The binder, an antibody Fv, covers a glutamate-rich helical surface and the acidic C-terminal tail of its target, a winged helix-turn-helix domain-containing protein from Chloroflexota. All structures and binding effects described here are computed predictions, not experimental findings.

Target sequence: MTTTQTLSRAELLKQLRTTHAESVKRAQELLKEQKKMQQELCAVFREKARTVPEAAESTGIPANKVLWFVAAMKKYGVVVEAGMCGDYPLYKKAEEEA

Starting design: VH: DVQLQESGPSLVKPSQTLSLTCSVTGDSITSGRWSWIRKFPGNRLEYMGYVDSGGSTNYNPSLKSRISITRDTSKNQYYLDLNSVTTEDTATYYCANDSFSYWGQGTLVTVSA VL: DIVLTQSPATLSVTPGNSVSLSCRASQSVGRLLHWYQQKSHESPRLLIKFAKERASGIPSRFSGSGSGTDFTLSINSVETEDFGMYFCQQALSEPYTFGGGTKLEIK

Co-folded model of the target and the binder:
Amino acid sequence: MTTTQTLSRAELLKQLRTTHAESVKRAQELLKEQKKMQQELCAVFREKARTVPEAAESTGIPANKVLWFVAAMKKYGVVVEAGMCGDYPLYKKAEEEA
Amino acid sequence: DVQLQESGPSLVKPSQTLSLTCSVTGDSITSGRWSWIRKFPGNRLEYMGYVDSGGSTNYNPSLKSRISITRDTSKNQYYLDLNSVTTEDTATYYCANDSFSYWGQGTLVTVSA
Amino acid sequence: DIVLTQSPATLSVTPGNSVSLSCRASQSVGRLLHWYQQKSHESPRLLIKFAKERASGIPSRFSGSGSGTDFTLSINSVETEDFGMYFCQQALSEPYTFGGGTKLEIK
């Protein structure tokens, strides 16, 4: 540490706490945004079967994000494949019955 | 095509229960969500709630202590019960499908002594 | 609850002219905003879904735009059959809510 000052232990702990709080706030904000995007996608897939590009157009969500959400929602049974439109799978909201 | 039709009494006394039936043809109520909406005098619309494909319900919090939405899948009908009505519940009541692309014709219910 | 504010409350127009109706949401609803027409003694008719998509059978003179909090329904070359009430409705957050409506009337 020739040109840099050594932080006291108190100063270092303060820096770590501040960085952690900012990271927690950002993560909470991202979670809220992701929940909203999932709500939007569920609404369009509930309305009718759609491809990923069509769902992106209807919601305004970038297609790469739509693809990630659809992959997750399919894995957990929230949406199901409903055939093909050309080379693109169609997806729709899964029914909620057991 | 899908058709919805509301039925029930057109006059209800205050403190009684308002009960309506929505009869659905052309689609199964075990698929999608099935809603009740009302329109007050003065053109204000209020979303009341729905029953979903699994039979679970979601109610407008402003009504939650008074509202019940039920269904009979064998008749392809779903129902609205609104308890303890007042004259402020006078409205035209509509049933509608999930996408709101099909609505019943509406039934006016007057709450009056 | 998400409040939708429609303006103007009444819009008088001569047939053949074009109009725009406004709907503003108290918080973002993305594109989950629908438009309805309701003529006297009729049920609401879905015009536009998801802010911009015309419902089946809706004439091309109807169009929607906007995202987030500010939305517009445009009617190009108003016809006599278009007079009546217009409502917006958000479908993102339960309970779903409606705007107070805009009355479109003949000038």

Numbering is sequential along each chain rather than by an antibody scheme. Binder residues are marked VH or VL, and unmarked residues belong to the target. Each round mutates the baseline, the best design so far.

Round 1 pairs VH S31N with VL G30N. The serine, in CDR-H1, hydrogen-bonds to E95, and the glycine, in CDR-L1, grazes E40. This variant is predicted to bind far worse. VL N30 gains a hydrogen bond to E40, but VH positions 31, 32 and 53 all lose theirs to E95, which probably outweighs the gain.

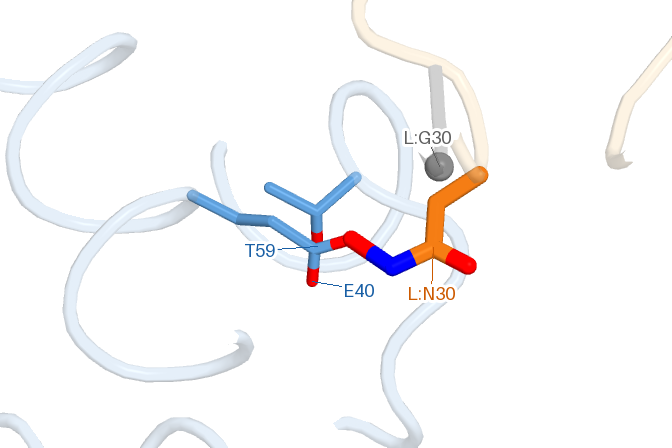
VL G30N near E40 and T59, with the old side chain gray, the new one orange and target residues blue. In every panel, a dashed line is a polar contact in that particular model; some don't hold up in repeat predictions, and the text doesn't count them.

Round 2 tries VH G32F and VH S53V. The glycine's backbone hydrogen-bonds to E95, while the CDR-H2 serine bonds to E95 and the E96 backbone. The mutations make predicted binding worse. The phenylalanine finds no lasting partner and the valine rests against E96, suggesting that nonpolar contact poorly replaces hydrogen bonds to the tail.

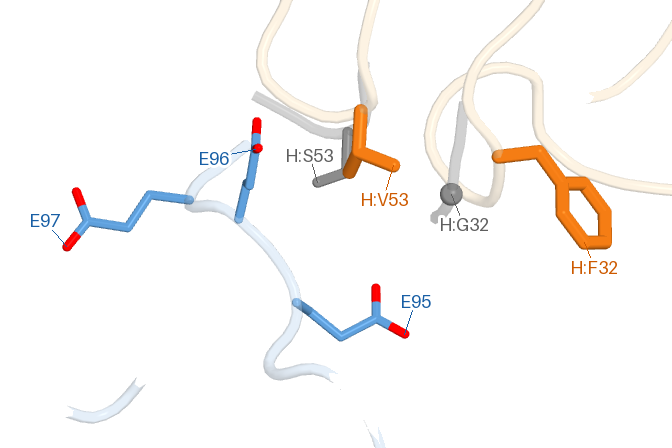
VH S53V and VH G32F with E95, E96 and E97.

Round 3 combines VH S53Q, at the same tail-binding serine, with VL K52N, at a CDR-L2 lysine without stable target contact. Per the model, the pair probably lowers affinity sharply. The complex cannot be placed reliably, so contacts offer no explanation.

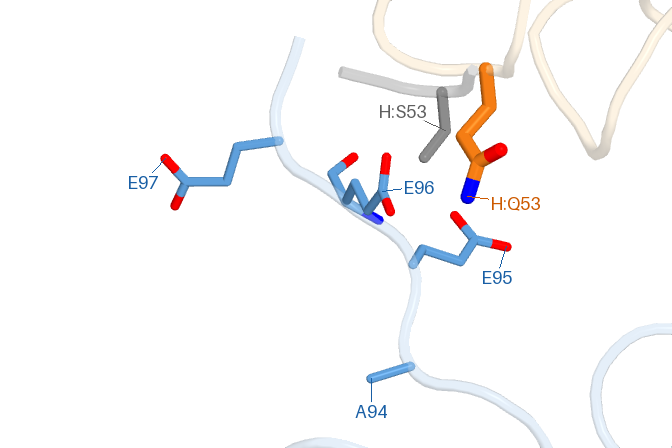
VH S53Q with A94, E95, E96 and E97.

Round 4 makes VH R33Y and VH S53T, replacing that serine again and an arginine that lies against the like-charged R46. The variant loses much of its predicted affinity. Its binding geometry is too uncertain to say why.

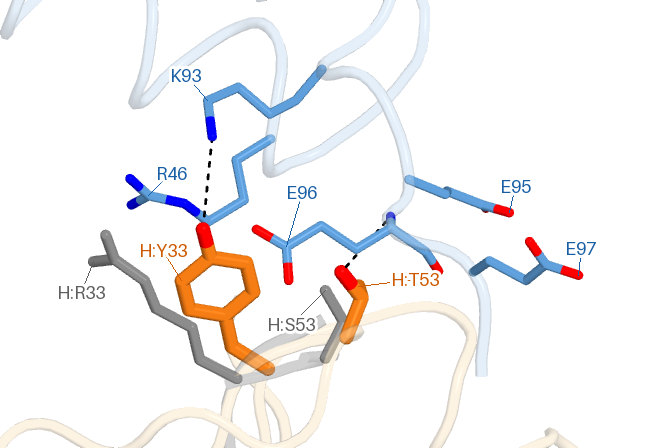
VH S53T and VH R33Y with R46, E95 and E96.

Round 5 tests VL F50I and VL L92E. The CDR-L2 phenylalanine covers A43, V44 and E47, and the CDR-L3 leucine touches K36 and Q39. The prediction places the pair far below the baseline. No dependable pose emerges, so lost packing is only a guess at the cause.

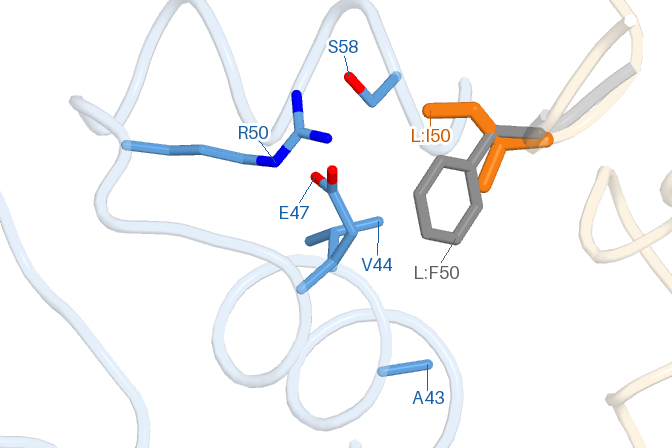
VL F50I laid onto the earlier design's pose, with A43, V44 and E47.

Round 6 joins VH S53Q, at the serine bonded to E95 and E96, to VL Y96F, at a tyrosine with no persistent contact. This variant is expected to bind worse. The glutamine only brushes E95, and VH G32 loses its bond there. The longer side chain may fit the tail poorly.

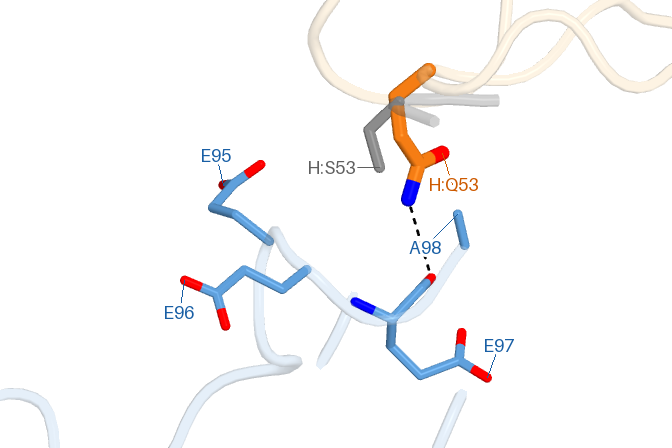
VH S53Q with tail residues E95 to A98.

Round 7 introduces VH D98E and VL K52R. The CDR-H3 aspartate sits against R46, while the lysine has no regular partner. Together they improve predicted binding, and both enter the baseline. The glutamate still touches R46 and the arginine remains unengaged, so the contacts leave the gain unexplained.

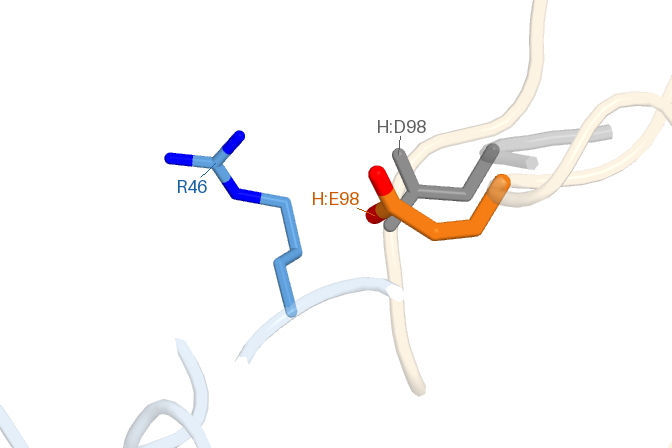
VH D98E beside R46.

Round 8 makes VH D52N and VL L32V. The CDR-H2 aspartate presses against the similarly negative E96, and the CDR-L1 leucine meets E40 and A43. Per the model, the pair probably boosts affinity, and both are carried forward. The new residues keep those partners, and VH R33 gains a salt bridge to E96. Relief of charge repulsion is a plausible cause, though the valine's share cannot be separated.

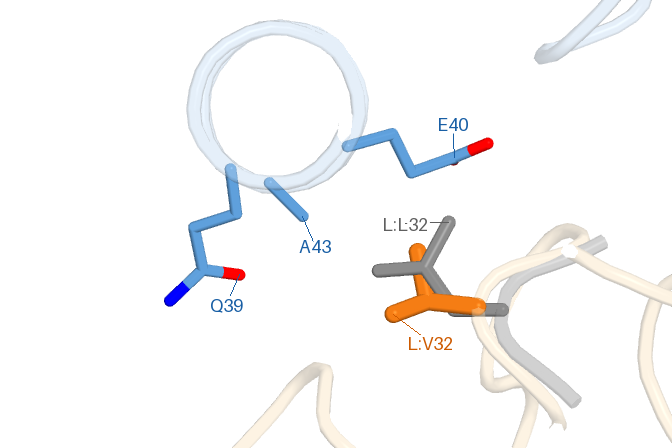
VL L32V with Q39, E40 and A43.

Round 9 tries VH S53Y and VH E98Q, changing the serine that holds E95 and E96 and the glutamate against R46. The variant suffers a large loss of predicted affinity. It adopts a different pose, with the tyrosine on M37 and I61 and the glutamine on T59. Possibly the ring cannot be accommodated beside the tail.

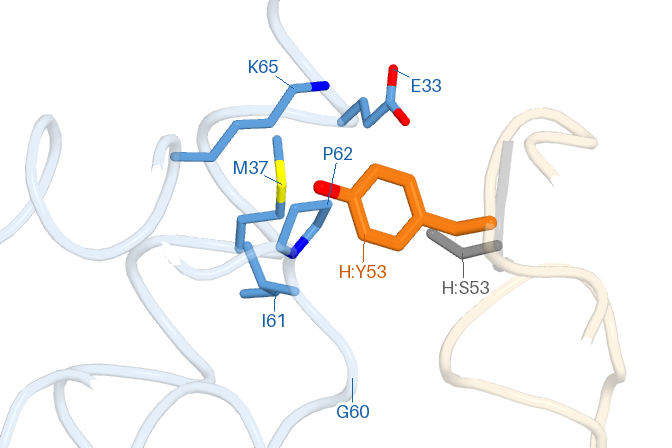
VH S53Y with M37 and I61, the old binder laid onto the new pose.

Round 10 combines VH E98V with VL S28Y. The glutamate touches R46, and the CDR-L1 serine's backbone bonds to K36. The prediction puts this pair level with the baseline, which stays unchanged. Valine still meets R46, while tyrosine lies against K36 and E40 and hydrogen-bonds to the latter. A negative charge at VH 98 seems dispensable, unless the tyrosine offsets its loss.

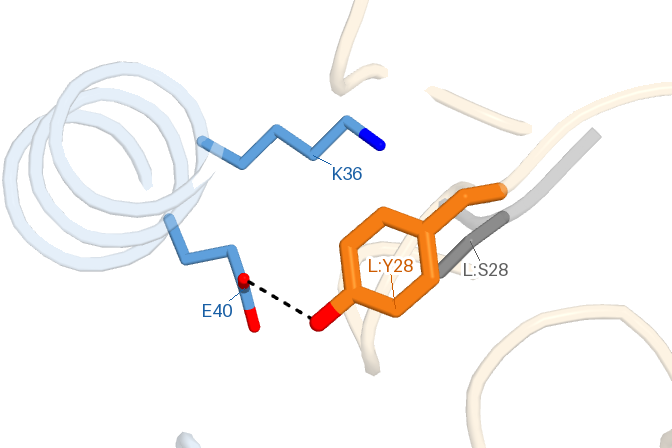
VL S28Y with K36 and E40.

Round 11 tests VL F50L and VL L92Y. The phenylalanine spans A43, V44 and E47, and the leucine now touches Q39 and E40. This variant is predicted to bind far worse. VL L50 no longer reaches A43, and VL Y92 gives up E40 while gaining a backbone bond to Q39. Reduced coverage of the helix may be responsible.

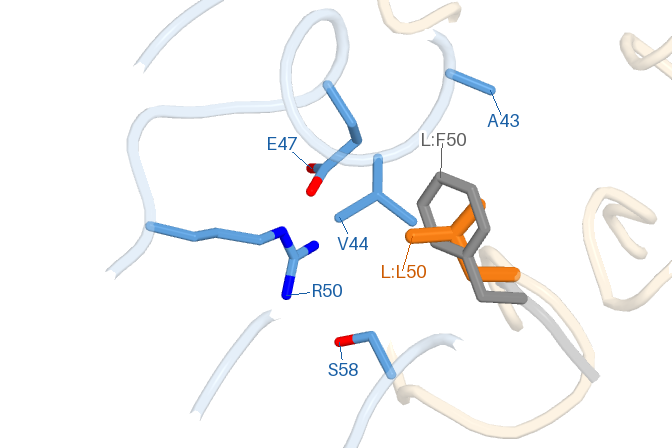
VL F50L with A43, V44 and E47.

Round 12 pairs VL S28N with VL G30A, where the serine's backbone bonds to K36 and the glycine skims E40. The mutations leave predicted binding about the same and are not kept. Asparagine preserves the bond, as expected for a backbone interaction, and alanine settles against E40. The added contact apparently counts for little.

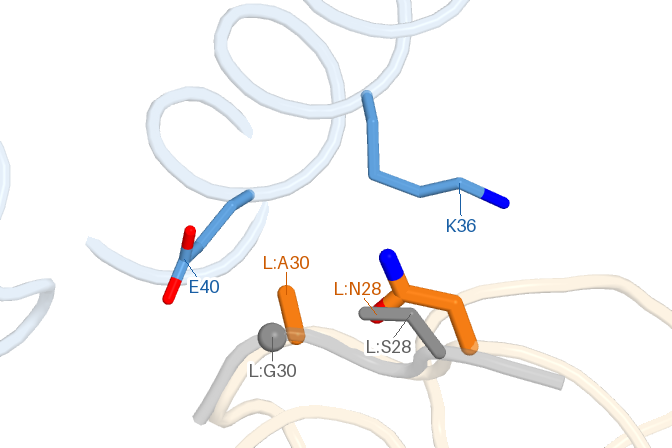
VL S28N and VL G30A with K36 and E40.

Round 13 introduces VH S56V and VL F50Q, replacing a serine against A98 and the ring over A43, V44 and E47. Per the model, affinity probably falls steeply. Valine retains A98, but glutamine keeps only V44. A flexible polar side chain is likely a poor match for this small hydrophobic patch.

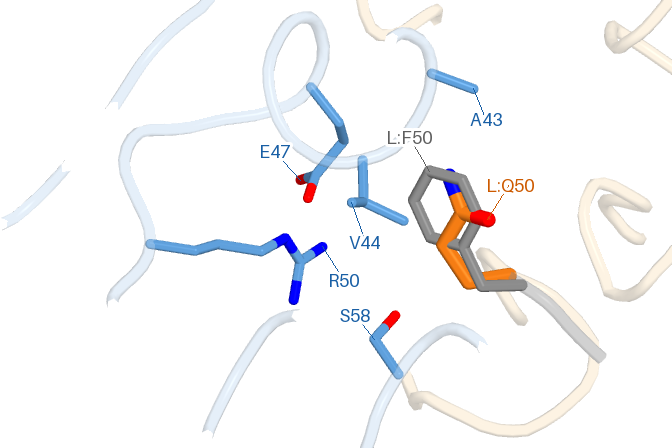
VL F50Q with A43, V44 and E47.

Round 14 makes VH G54F and VL K49R. The glycine shares a backbone-to-backbone hydrogen bond with E96, and the framework lysine forms a salt bridge with E47 near K48. The variant loses a great deal of modelled affinity. Phenylalanine lies along E95 to E97, but VH positions 53 and 54 lose their bonds to the E96 backbone. Arginine keeps the bridge but also approaches the positive R50. Either change could be costly.

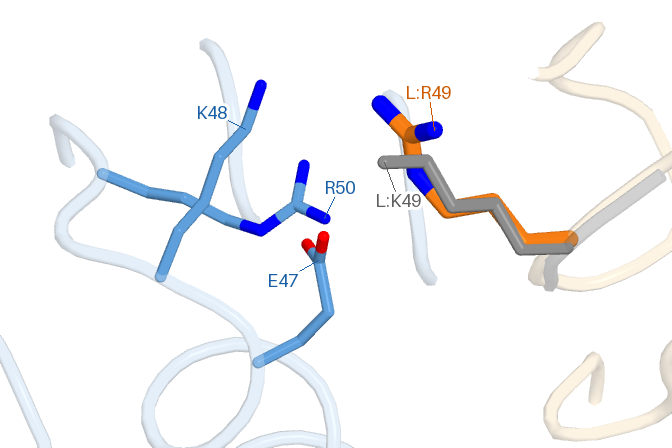
VL K49R with E47, K48 and R50.

Round 15 tries VH S56G and VL G30R. The serine contacts A98, and the glycine hardly reaches E40. The prediction places the pair above the baseline, and both are kept. VL R30 forms salt bridges with E33 and E40, lies against K36 and M37, and bonds to the T59 backbone. VH G56 only grazes the tail, though VH N52 gains a bond to the E97 backbone. The arginine's reach and charge plausibly help, but the glycine may contribute too.

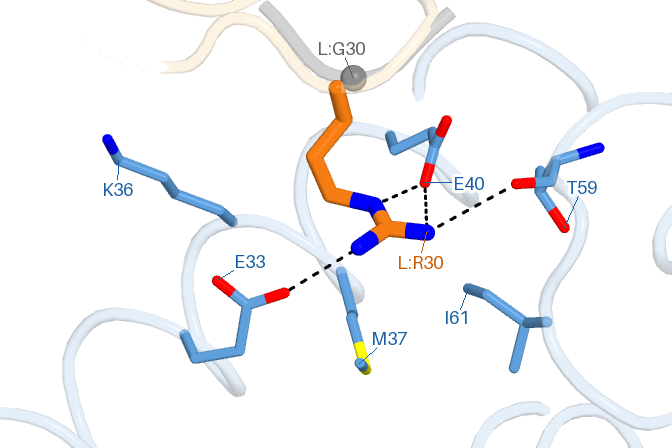
VL G30R with E33, K36, M37, E40 and T59.

Round 16 tests VH N52D and VL R30G, restoring two starting residues. The asparagine holds E96 and E97, and the arginine bridges E33 and E40. This variant is expected to bind worse. Both bridges vanish, aspartate again faces E96, and VH R33 loses its salt bridge there. This supports the charge-based reading of rounds 8 and 15 without separating the two positions.

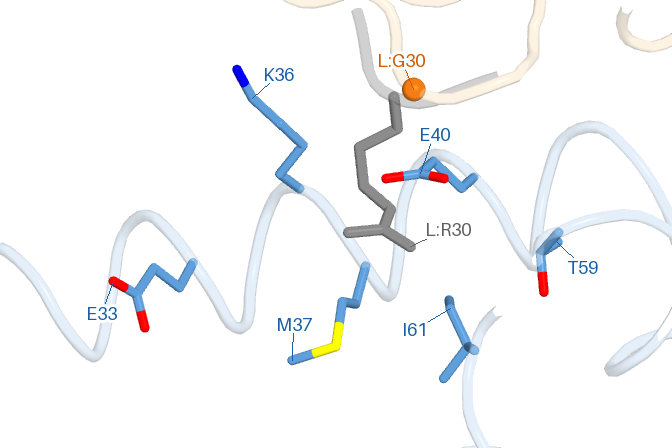
VL R30G with E33, K36, M37, E40 and T59.

Round 17 combines VH R33K with VH S53I. The arginine touches R46 and pairs with E96, while the serine bonds to E95 and the E96 backbone. The mutations weaken predicted binding. Lysine preserves the arginine's contacts, but isoleucine merely touches E95, and VH S31, VH N52 and VH G54 lose their bonds to the tail. That loss probably outweighs a new salt bridge between VH E98 and R46.

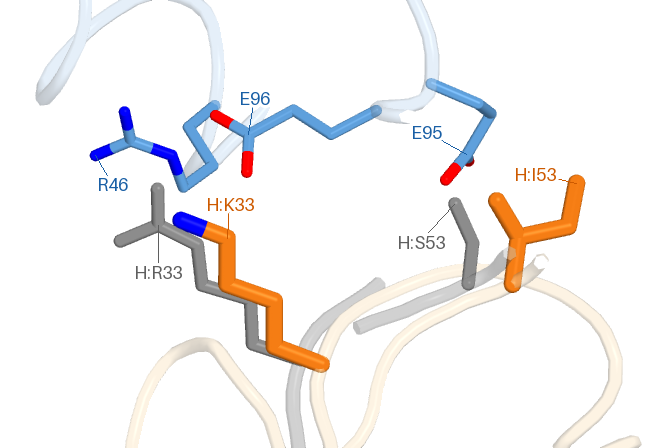
VH R33K and VH S53I with R46, E95 and E96.

The best design is the one from round 15, carrying VH D52N, VH S56G, VH D98E, VL G30R, VL L32V and VL K52R. It is predicted to bind far better than the start, with a confidently modelled interface.

Final design: VH: DVQLQESGPSLVKPSQTLSLTCSVTGDSITSGRWSWIRKFPGNRLEYMGYVNSGGGTNYNPSLKSRISITRDTSKNQYYLDLNSVTTEDTATYYCANESFSYWGQGTLVTVSA VL: DIVLTQSPATLSVTPGNSVSLSCRASQSVRRVLHWYQQKSHESPRLLIKFARERASGIPSRFSGSGSGTDFTLSINSVETEDFGMYFCQQALSEPYTFGGGTKLEIK

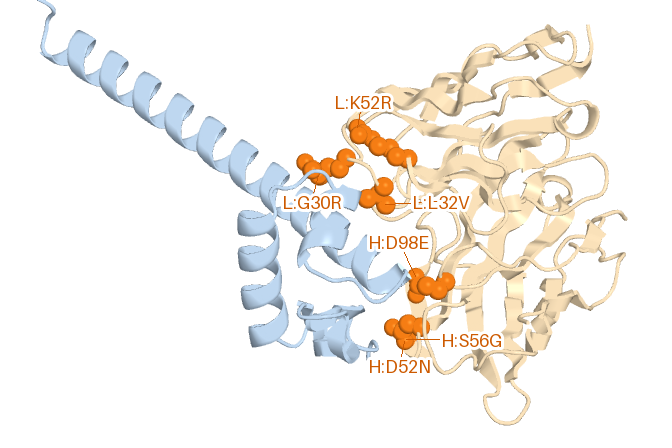
The final complex, with the target pale blue, the binder pale orange and side chains that differ from the start as orange spheres.

At the tail, the predictions favor small residues that hydrogen-bond to E95 through E97: VH S31, VH G32, VH S53 and VH G54, alongside neutral VH N52 and positive VH R33. On the helical surface, they favor a long positive side chain at VL 30 to reach E33 and E40, phenylalanine at VL 50 over A43 and V44, and lysine at VL 49 against E47. VL 28 and VH 98 appear more tolerant.

The predictions argue against an acid at VH 52, bulk in the tail-binding loops and removal of the VL 50 ring. Every variant replacing VH S53 or VL F50 fares worse, although mutations always come in pairs, so each single-position preference remains an inference.